The target is a CinA C-terminal domain-containing protein from Bacillota: METAEALLSCARDHHVTIAACESLTAGLFMATLAAVPGASDVLRGGFVTYTNKMKEWLAHVDPVILEQYGAVSERCARAMAENTRVLTGADYAVSFTGNAGPSGSEGKPAGLVYCAVASGTGCRIYRYDFDHASRNDIRTGVVRDMTERLLRVMKEELNGEKTGNCQER

The starting design is a 67-residue minibinder: GLTRRERLMEEIRRELEEKARKGPLTLEAAAKVAKRRFGEAGIEFDFKSAIEVIVIVNKAKYERARR

Modelled complex:
Amino acid sequence: METAEALLSCARDHHVTIAACESLTAGLFMATLAAVPGASDVLRGGFVTYTNKMKEWLAHVDPVILEQYGAVSERCARAMAENTRVLTGADYAVSFTGNAGPSGSEGKPAGLVYCAVASGTGCRIYRYDFDHASRNDIRTGVVRDMTERLLRVMKEELNGEKTGNCQER
Amino acid sequence: GLTRRERLMEEIRRELEEKARKGPLTLEAAAKVAKRRFGEAGIEFDFKSAIEVIVIVNKAKYERARR
């Protein structure tokens, strides 16, 4: 909650918007942001792409990525975030794709999660290897950590442009 | 006949395909081209046009990977 409040405050102060594409977290990231009053100024929305077909249909993830690398992969996380950013017009988009368990999938272990942050400067990929965590601990843990990561990315990109070299633009 | 939007998208498709022949085409670069062209034409860059840009980029990446 506190990190979500800080994220939304930062985004609001800089007049930037956020969208998300959520698989294993099934909307938990967006719901976490929406619980903060005034979220509608910042959160544009996004997609819950719980199945591979929904990743293809809603977020337009290239089916070749899903076939060759699977849904729990860097390439899929990148496509989910980058496509959602363009589709929603948001300044930032975050993606969540992974295996909450209890069993693995695609020959990959439970607890493996890939996330991405897409912005005007590029796309950052994050890998999590949760160990000995319950299904809901994995889901809530990755939402919490990615909220913190997105806040750091925003501060670096937006405050650095305003407070670093004080570049005139 | 084609609408103004459809003609504009066709011009954008050709421009993006030319860029993809010269080097890797990222979605960010393609989106910037499309948004610029729509802005110059006074036409809003809509959801449908965003989908078309994504499809163009996906096709370009697929074709490049096959070479």
């Amino acid at each position: 909650m506190e990190t979500a409040e800080a994220l939304l405050s930062c985004a609001r102060d800089h007049h930037v918007t956020i969208a998300a594409c959520e698989s294993l977290t099934a909307g938990l990231f967006m719901a976490t942001l929406a619980a903060v009053p005034g979220a509608s100024d910042v959160l544009r929305g996004g997609f819950v792409t719980y199945t591979n077909k929904m990743k293809e249909w809603l977020a337009h993830v290239d089916p070749v990525i899903l076939e060759q690398y699977g849904a729990v992969s860097e390439r899929c996380a990148r496509a989910m975030a980058e496509n959602t950013r363009v589709l929603t017009g948001a300044d930032y988009a975050v993606s969540f794709t992974g295996n909450a368990g209890p069993s693995g999938s695609e020959g990959k272990p439970a607890g493996l999660v890939y996330c991405a942050v897409a912005s005007g400067t590029g796309c950052r990929i994050y890998r999590y290897d949760f160990d000995h965590a319950s299904r809901n601990d994995i889901r809530t843990g990755v939402v919490r950590d990615m909220t913190e990561r997105l806040l750091r990315v925003m501060k670096e990109e937006l405050n650095g442009e305003k407070t670093g070299n004080c570049q005139e633009r | 006949g084609l609408t103004r939007r459809e003609r504009l998208m066709e011009e954008i498709r050709r421009e993006l395909e030319e860029k993809a022949r010269k080097g890797p085409l990222t979605l960010e670069a393609a989106a910037k081209v499309a948004k610029r062209r729509f802005g110059e034409a006074g036409i809003e860059f809509d959801f449908k046009s965003a989908i078309e840009v994504i499809v163009i980029v996906n096709k370009a990446k697929y074709e490049r990977a096959r070479r």

The site on the target centres on a helix bearing Glu82, Asn83, Arg85 and the hydrophobic pair Val86 and Leu87. Nearby lie His60 and Asp62 in a loop, Val64 just beyond them, and Gly120 in another loop. The binder meets this surface with its second and third helices.

All structures and outcomes here come from computation, and none has been measured by experiment. Each variant is built on the current lead, the best design up to that point, and compared with it.

## Variant 1: V55E

Val55, on the binder's third helix, has no stable contact with the target and is replaced by glutamate. Predicted engagement of the target intensifies greatly, and V55E enters the current lead.

Glu55 finds no consistent partner in this model either, and binder Asn58 loses its hydrogen bond to the backbone of target His60. The contacts do not explain the gain.

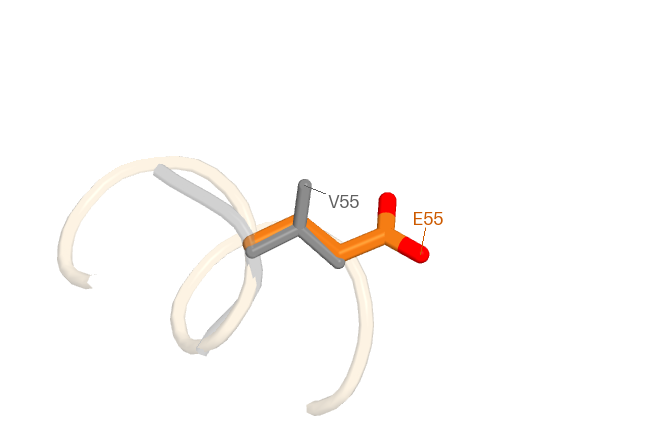
V55E, with no target residue near enough to draw; close-ups show the old side chain in gray, the new one in orange and target residues in blue. The close-ups each come from a single predicted structure, whose polar contacts are dashed; only those that persist from model to model count as bonds in the text.

## Variant 2: A50L

Ala50, on the binder's third helix, rests against target Val86 and Leu87. With leucine there, predicted binding deteriorates sharply versus the current lead, so alanine stays.

The variant cannot be placed reliably on the target. Leucine suits these hydrophobic neighbours chemically, but there is probably room for little more than alanine's methyl group.

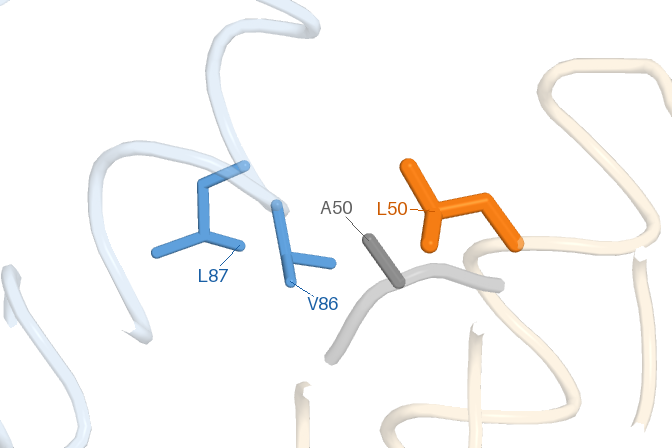
A50L beside target Val86 and Leu87.

## Variant 3: A50H

The same alanine, facing target Val86 and Leu87, now becomes histidine. The takeaway for A50H is a large drop in predicted binding, and the edit is set aside.

Again the binder's placement is uncertain. A bulky, polar ring is likely a poor match for a tight, nonpolar spot.

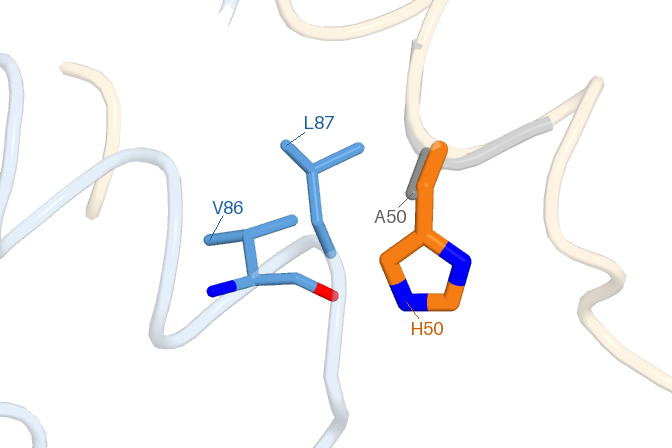
A50H laid onto the earlier design's pose, with target Val86 and Leu87.

## Variant 4: Y62R

Arginine replaces Tyr62, near the end of the binder's third helix. The tyrosine touches target Val64 in the starting design but has no lasting contact in the current lead. With Y62R in place, the target is predicted to be engaged far better, and the edit is carried forward with V55E.

Arg62 forms a salt bridge with target Asp62 and lies against both that residue and Val64. Arginine plausibly suits this spot because its charged tip pairs with the acid while its hydrocarbon stem covers the valine. Binder Asn58 also regains its hydrogen bond to the backbone of target His60.

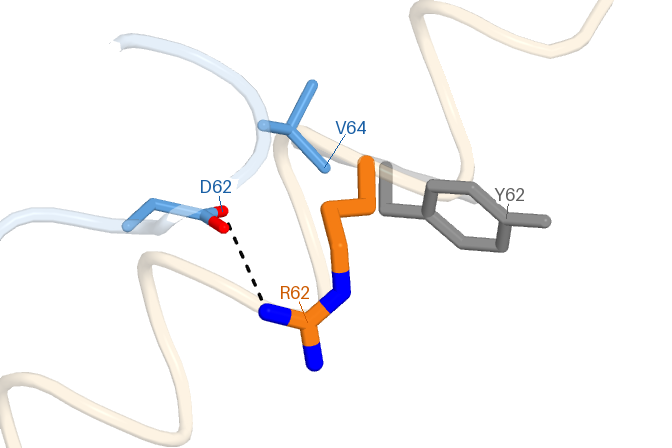
Y62R with target Asp62 and Val64.

## Variant 5: N58M

Asn58, on the binder's third helix, touches target Asp62 as well as bonding to the His60 backbone. When it becomes methionine, modelled engagement wanes, so the current lead keeps asparagine.

Met58 still touches Asp62, but its side chain cannot donate a hydrogen bond. The missing link to the backbone is the likely cost.

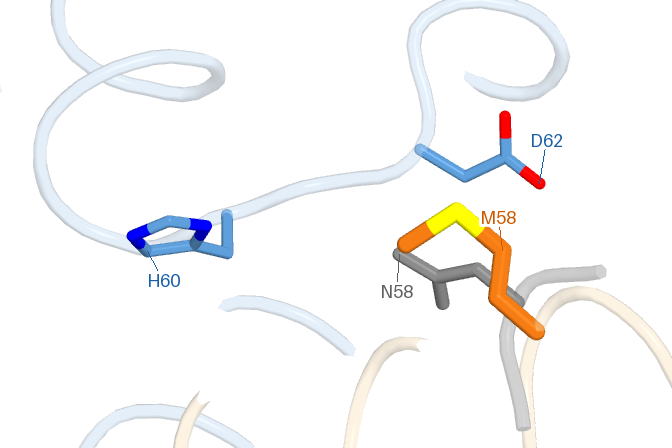
N58M with target His60 and Asp62.

## Variant 6: A31Y

Ala31, on the binder's second helix, sits against target Val86. On changing it to tyrosine, predicted binding holds about steady versus the current lead, and the edit is not adopted.

Tyr31 keeps the Val86 contact, and binder Ile54 now reaches that valine too. The ring appears to be accommodated without adding anything useful.

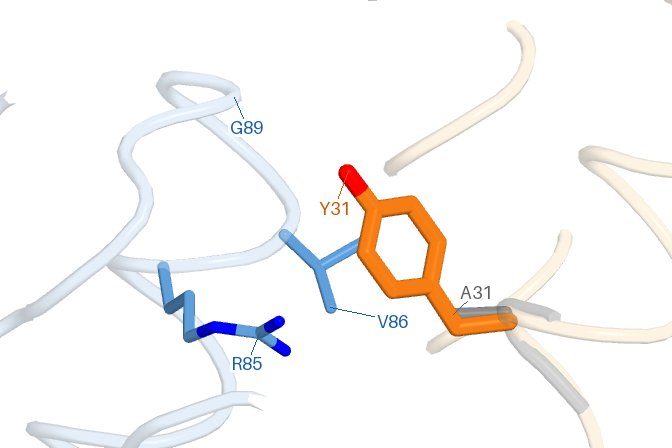
A31Y with target Arg85, Val86 and Gly89.

## Variant 7: N58H

Histidine replaces binder Asn58, the partner of target Asp62 and the His60 backbone. The takeaway is that computed binding deteriorates, and Asn58 stays.

His58 touches Asp62 but makes no backbone bond, and binder Arg62 no longer lies snugly against target Asp62 and Val64. Histidine can form hydrogen bonds, so the trouble is probably geometry: its ring holds the polar atoms in different places from asparagine's amide.

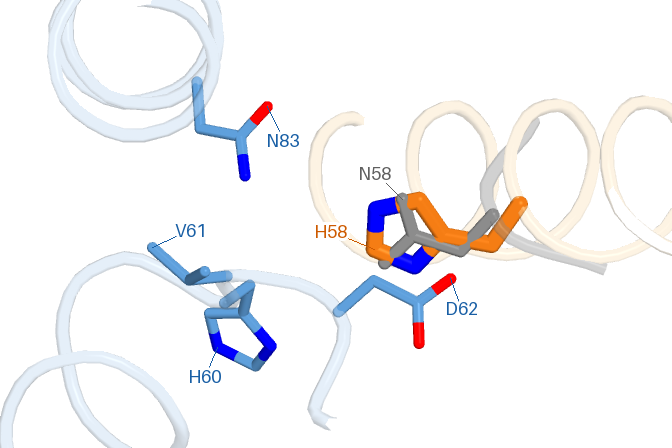
N58H with target His60, Val61, Asp62 and Asn83.

## Variant 8: L27V

Leu27, on the binder's second helix, spans target Glu82, Asn83 and Val86. With valine in its place, the target is expected to be engaged about as well as by the current lead, which retains leucine.

The shorter Val27 reaches Glu82 and Val86 but not Asn83, and binder Glu28 loses its salt bridge to target Arg85. Neither lost interaction seems essential here.

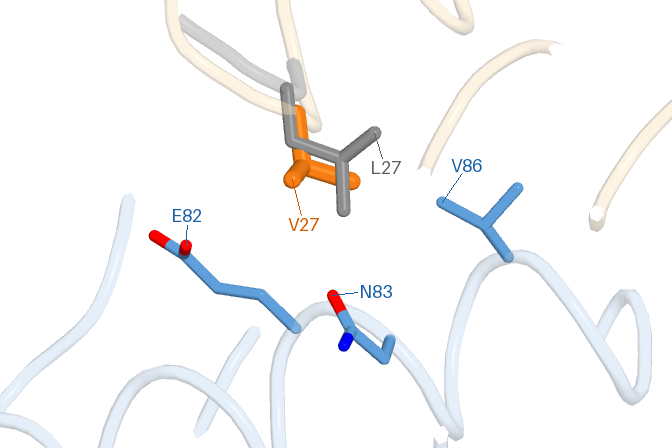
L27V with target Glu82, Asn83 and Val86.

## Variant 9: K32N

Lys32, on the binder's second helix, only grazes target Gly120 and is changed to asparagine. Predicted engagement persists essentially unchanged, and the current lead stands.

Asn32 makes no sustained contact with the target. The position seems peripheral, with little to lose.

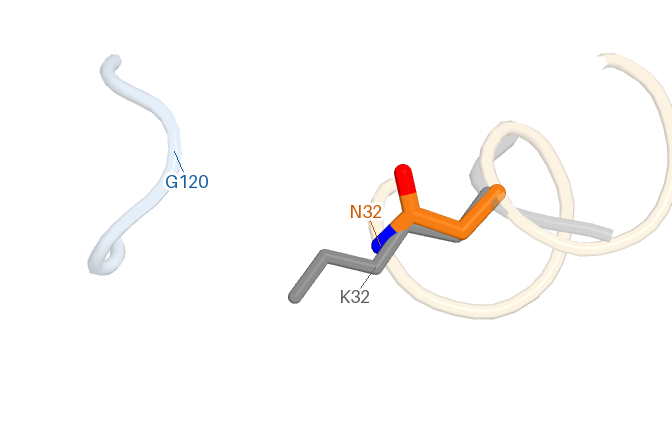
K32N near target Gly120.

## Variant 10: I54H

Ile54, on the binder's third helix, nestles against target Asn83 and Leu87. On substituting histidine, predicted binding deteriorates steeply versus the current lead, so isoleucine remains.

No dependable bound arrangement emerges, so the new contacts are unknown. A flat, polar ring probably cannot reproduce the fit of a branched hydrocarbon against Leu87.

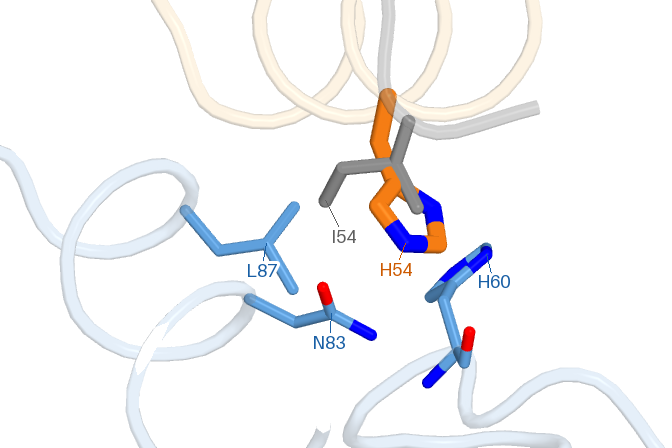
I54H with target His60, Asn83 and Leu87.

## Variant 11: K32I

Binder Lys32, in glancing contact with target Gly120, now becomes isoleucine. The takeaway for K32I is that modelled binding holds roughly steady, and lysine is kept.

Ile32 has no stable partner on the target. Charged, neutral polar and hydrophobic side chains fare alike here, suggesting that the position contributes little.

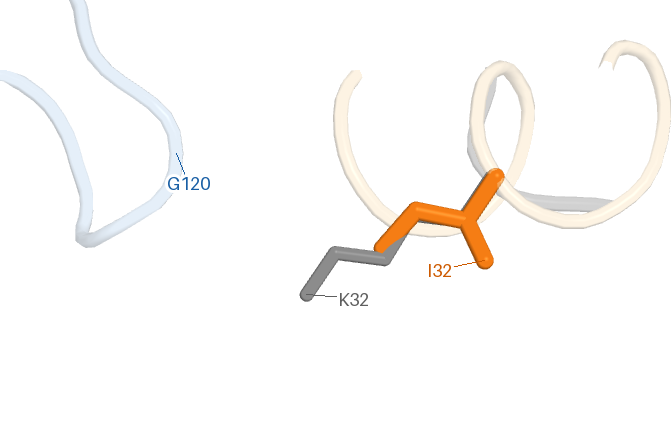
K32I near target Gly120.

## Variant 12: A50T

Threonine is a modest enlargement of binder Ala50, which lies against target Val86 and Leu87. With A50T in place, the target is predicted to be engaged far worse than by the current lead, and the edit is dropped.

Thr50 touches the same residues, a reminder that touching is different from fitting. Its branch may crowd the helices, and its hydroxyl may be buried without a partner. Lack of space is the simplest explanation that covers leucine, histidine and threonine together.

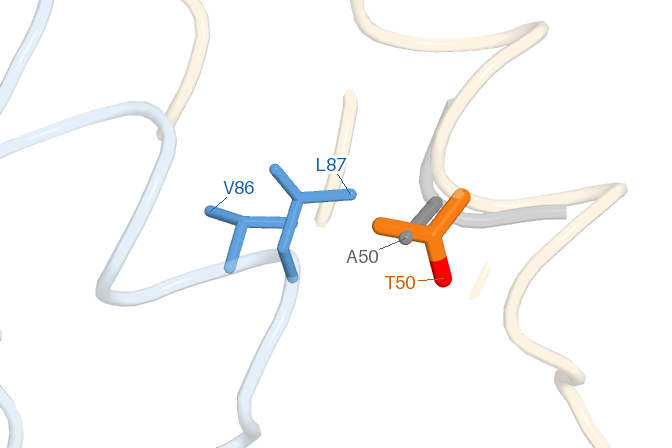
A50T beside target Val86 and Leu87.

## Variant 13: I51A

Ile51, on the binder's third helix, leans on target His60 and is trimmed to alanine. Predicted engagement intensifies, and I51A joins V55E and Y62R in the current lead.

Ala51 still touches His60, while binder Glu28 loses contact with target Gly120. The smaller side chain may let the helix settle more comfortably beside the histidine, though the contacts alone do not establish this.

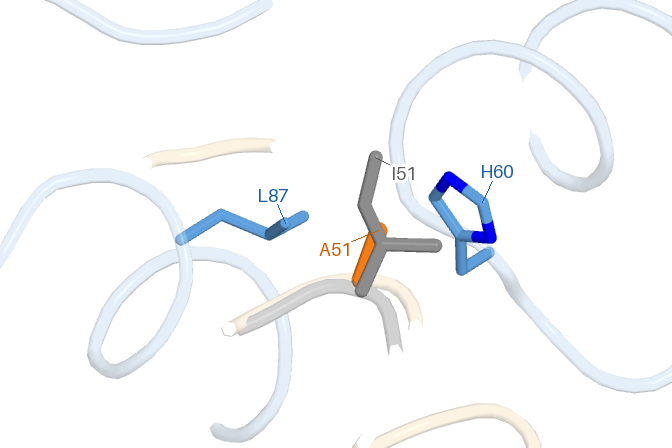
I51A with target His60 and Leu87.

## Variant 14: R62K

Binder Arg62 lies along target Asp62 and Val64 and forms a salt bridge with the aspartate. On exchanging it for lysine, computed binding deteriorates versus the current lead, so arginine stays.

Lys62 preserves the salt bridge and the Val64 contact but loses the close packing against Asp62. Charge is apparently only part of what counts, and arginine's broad guanidinium group probably covers the aspartate better than lysine's small amino group.

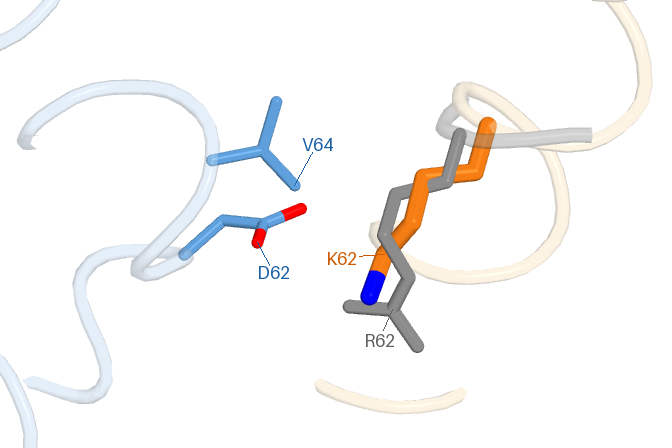
R62K with target Asp62 and Val64.

## Variant 15: N58G

Glycine removes the side chain through which binder Asn58 meets target Asp62 and the His60 backbone. The takeaway is weaker predicted binding, and the edit is not kept.

Gly58 has no persistent contact. Binder Leu27 also parts from target Asn83, and binder Arg62 from target Val64. Glycine may loosen the helix, but the loss shared by every replacement of Asn58 is the backbone hydrogen bond, making that the likelier cause.

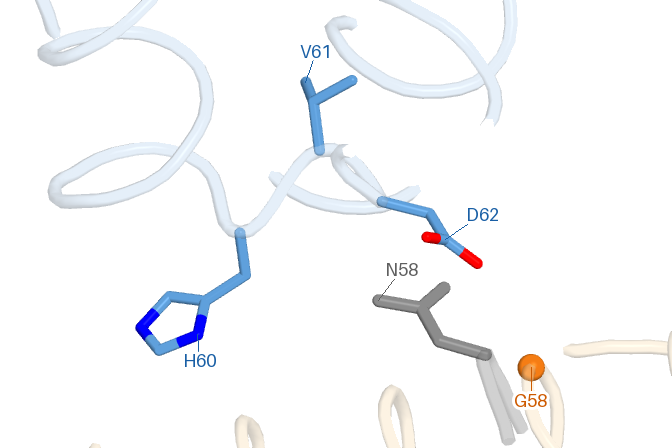
N58G with target His60, Val61 and Asp62.

## Variant 16: I54L

In the current lead, binder Ile54 contacts target His60 as well as Asn83 and Leu87. With its isomer leucine in place, the target is expected to be engaged less well, so Ile54 is retained.

Leu54 meets the same residues. Elsewhere, binder Glu55 comes to rest against target His60, and binder Leu27 loses target Asn83. Taken with I54H, this suggests that the site favors isoleucine's particular shape as well as its hydrophobicity.

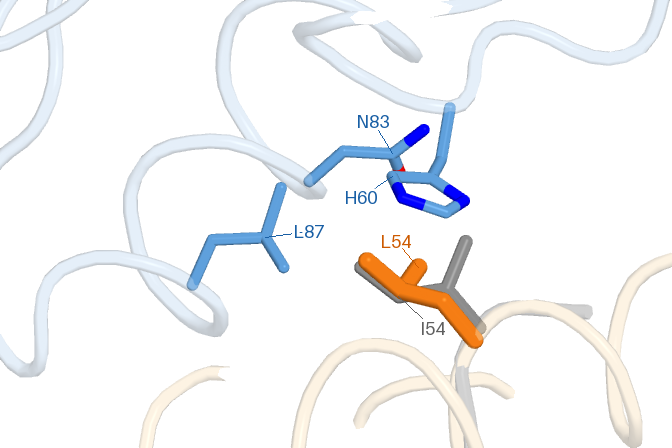
I54L with target His60, Asn83 and Leu87.

## Variant 17: A31L

Binder Ala31, next to target Val86, becomes leucine. Modelled engagement wanes, and alanine stays.

Leu31 keeps the Val86 contact, binder Ile54 gains one with the same valine, and binder Leu27 loses target Asn83. These changes do not readily explain the decline, since L27V gives up Asn83 at no clear cost. Nor does size alone, since the larger tyrosine is tolerated at position 31.

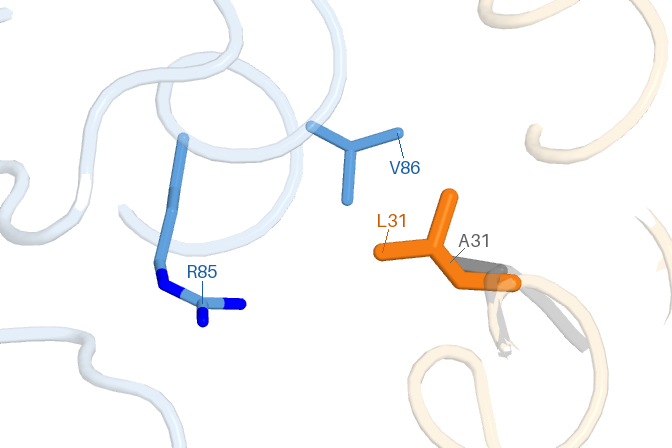
A31L with target Arg85 and Val86.

## The resulting design

The best design overall carries V55E, Y62R and I51A: GLTRRERLMEEIRRELEEKARKGPLTLEAAAKVAKRRFGEAGIEFDFKSAAEVIEIVNKAKRERARR

Its interface is modelled with confidence, and it is predicted to bind far better than the starting design. In this complex, binder Glu55 forms a hydrogen bond with target His60, and binder Phe47 lies against the target's Leu87 and the target's own Phe47.

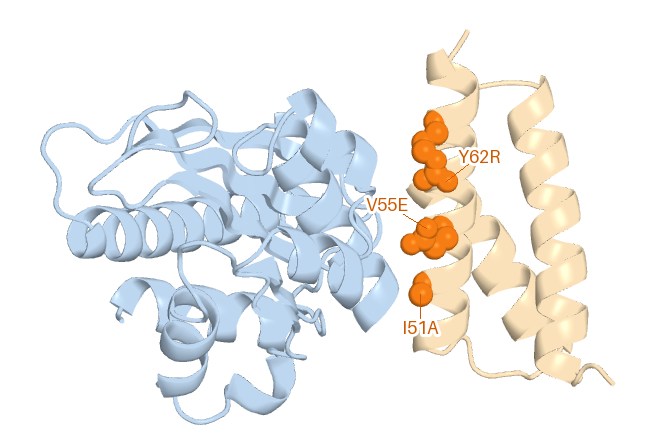
The whole final complex, with the target in pale blue, the binder in pale orange and side chains that differ from the start as orange spheres.

## What this target wants

The predictions favor a binder whose third helix fits closely against the target's hydrophobic patch, with alanine at position 50 facing Val86 and Leu87, and isoleucine at 54 facing His60, Asn83 and Leu87. Binder Phe47 extends this contact, though no variant tests it.

Along the target's loop, they favor a small alanine at binder position 51 and glutamate at 55, both beside His60. Asparagine at 58 supplies the hydrogen bond to the target backbone, and arginine at 62 combines charge pairing with packing at target Asp62 and Val64.

The binder's second helix appears more forgiving. Position 27 accepts leucine or valine, position 31 accepts alanine or tyrosine, and position 32 is indifferent to the changes tried.

The predictions argue most strongly against enlarging binder Ala50 or placing histidine at 54. They also disfavor leucine at 31 or 54, lysine at 62, and replacements at 58 that give up the backbone hydrogen bond.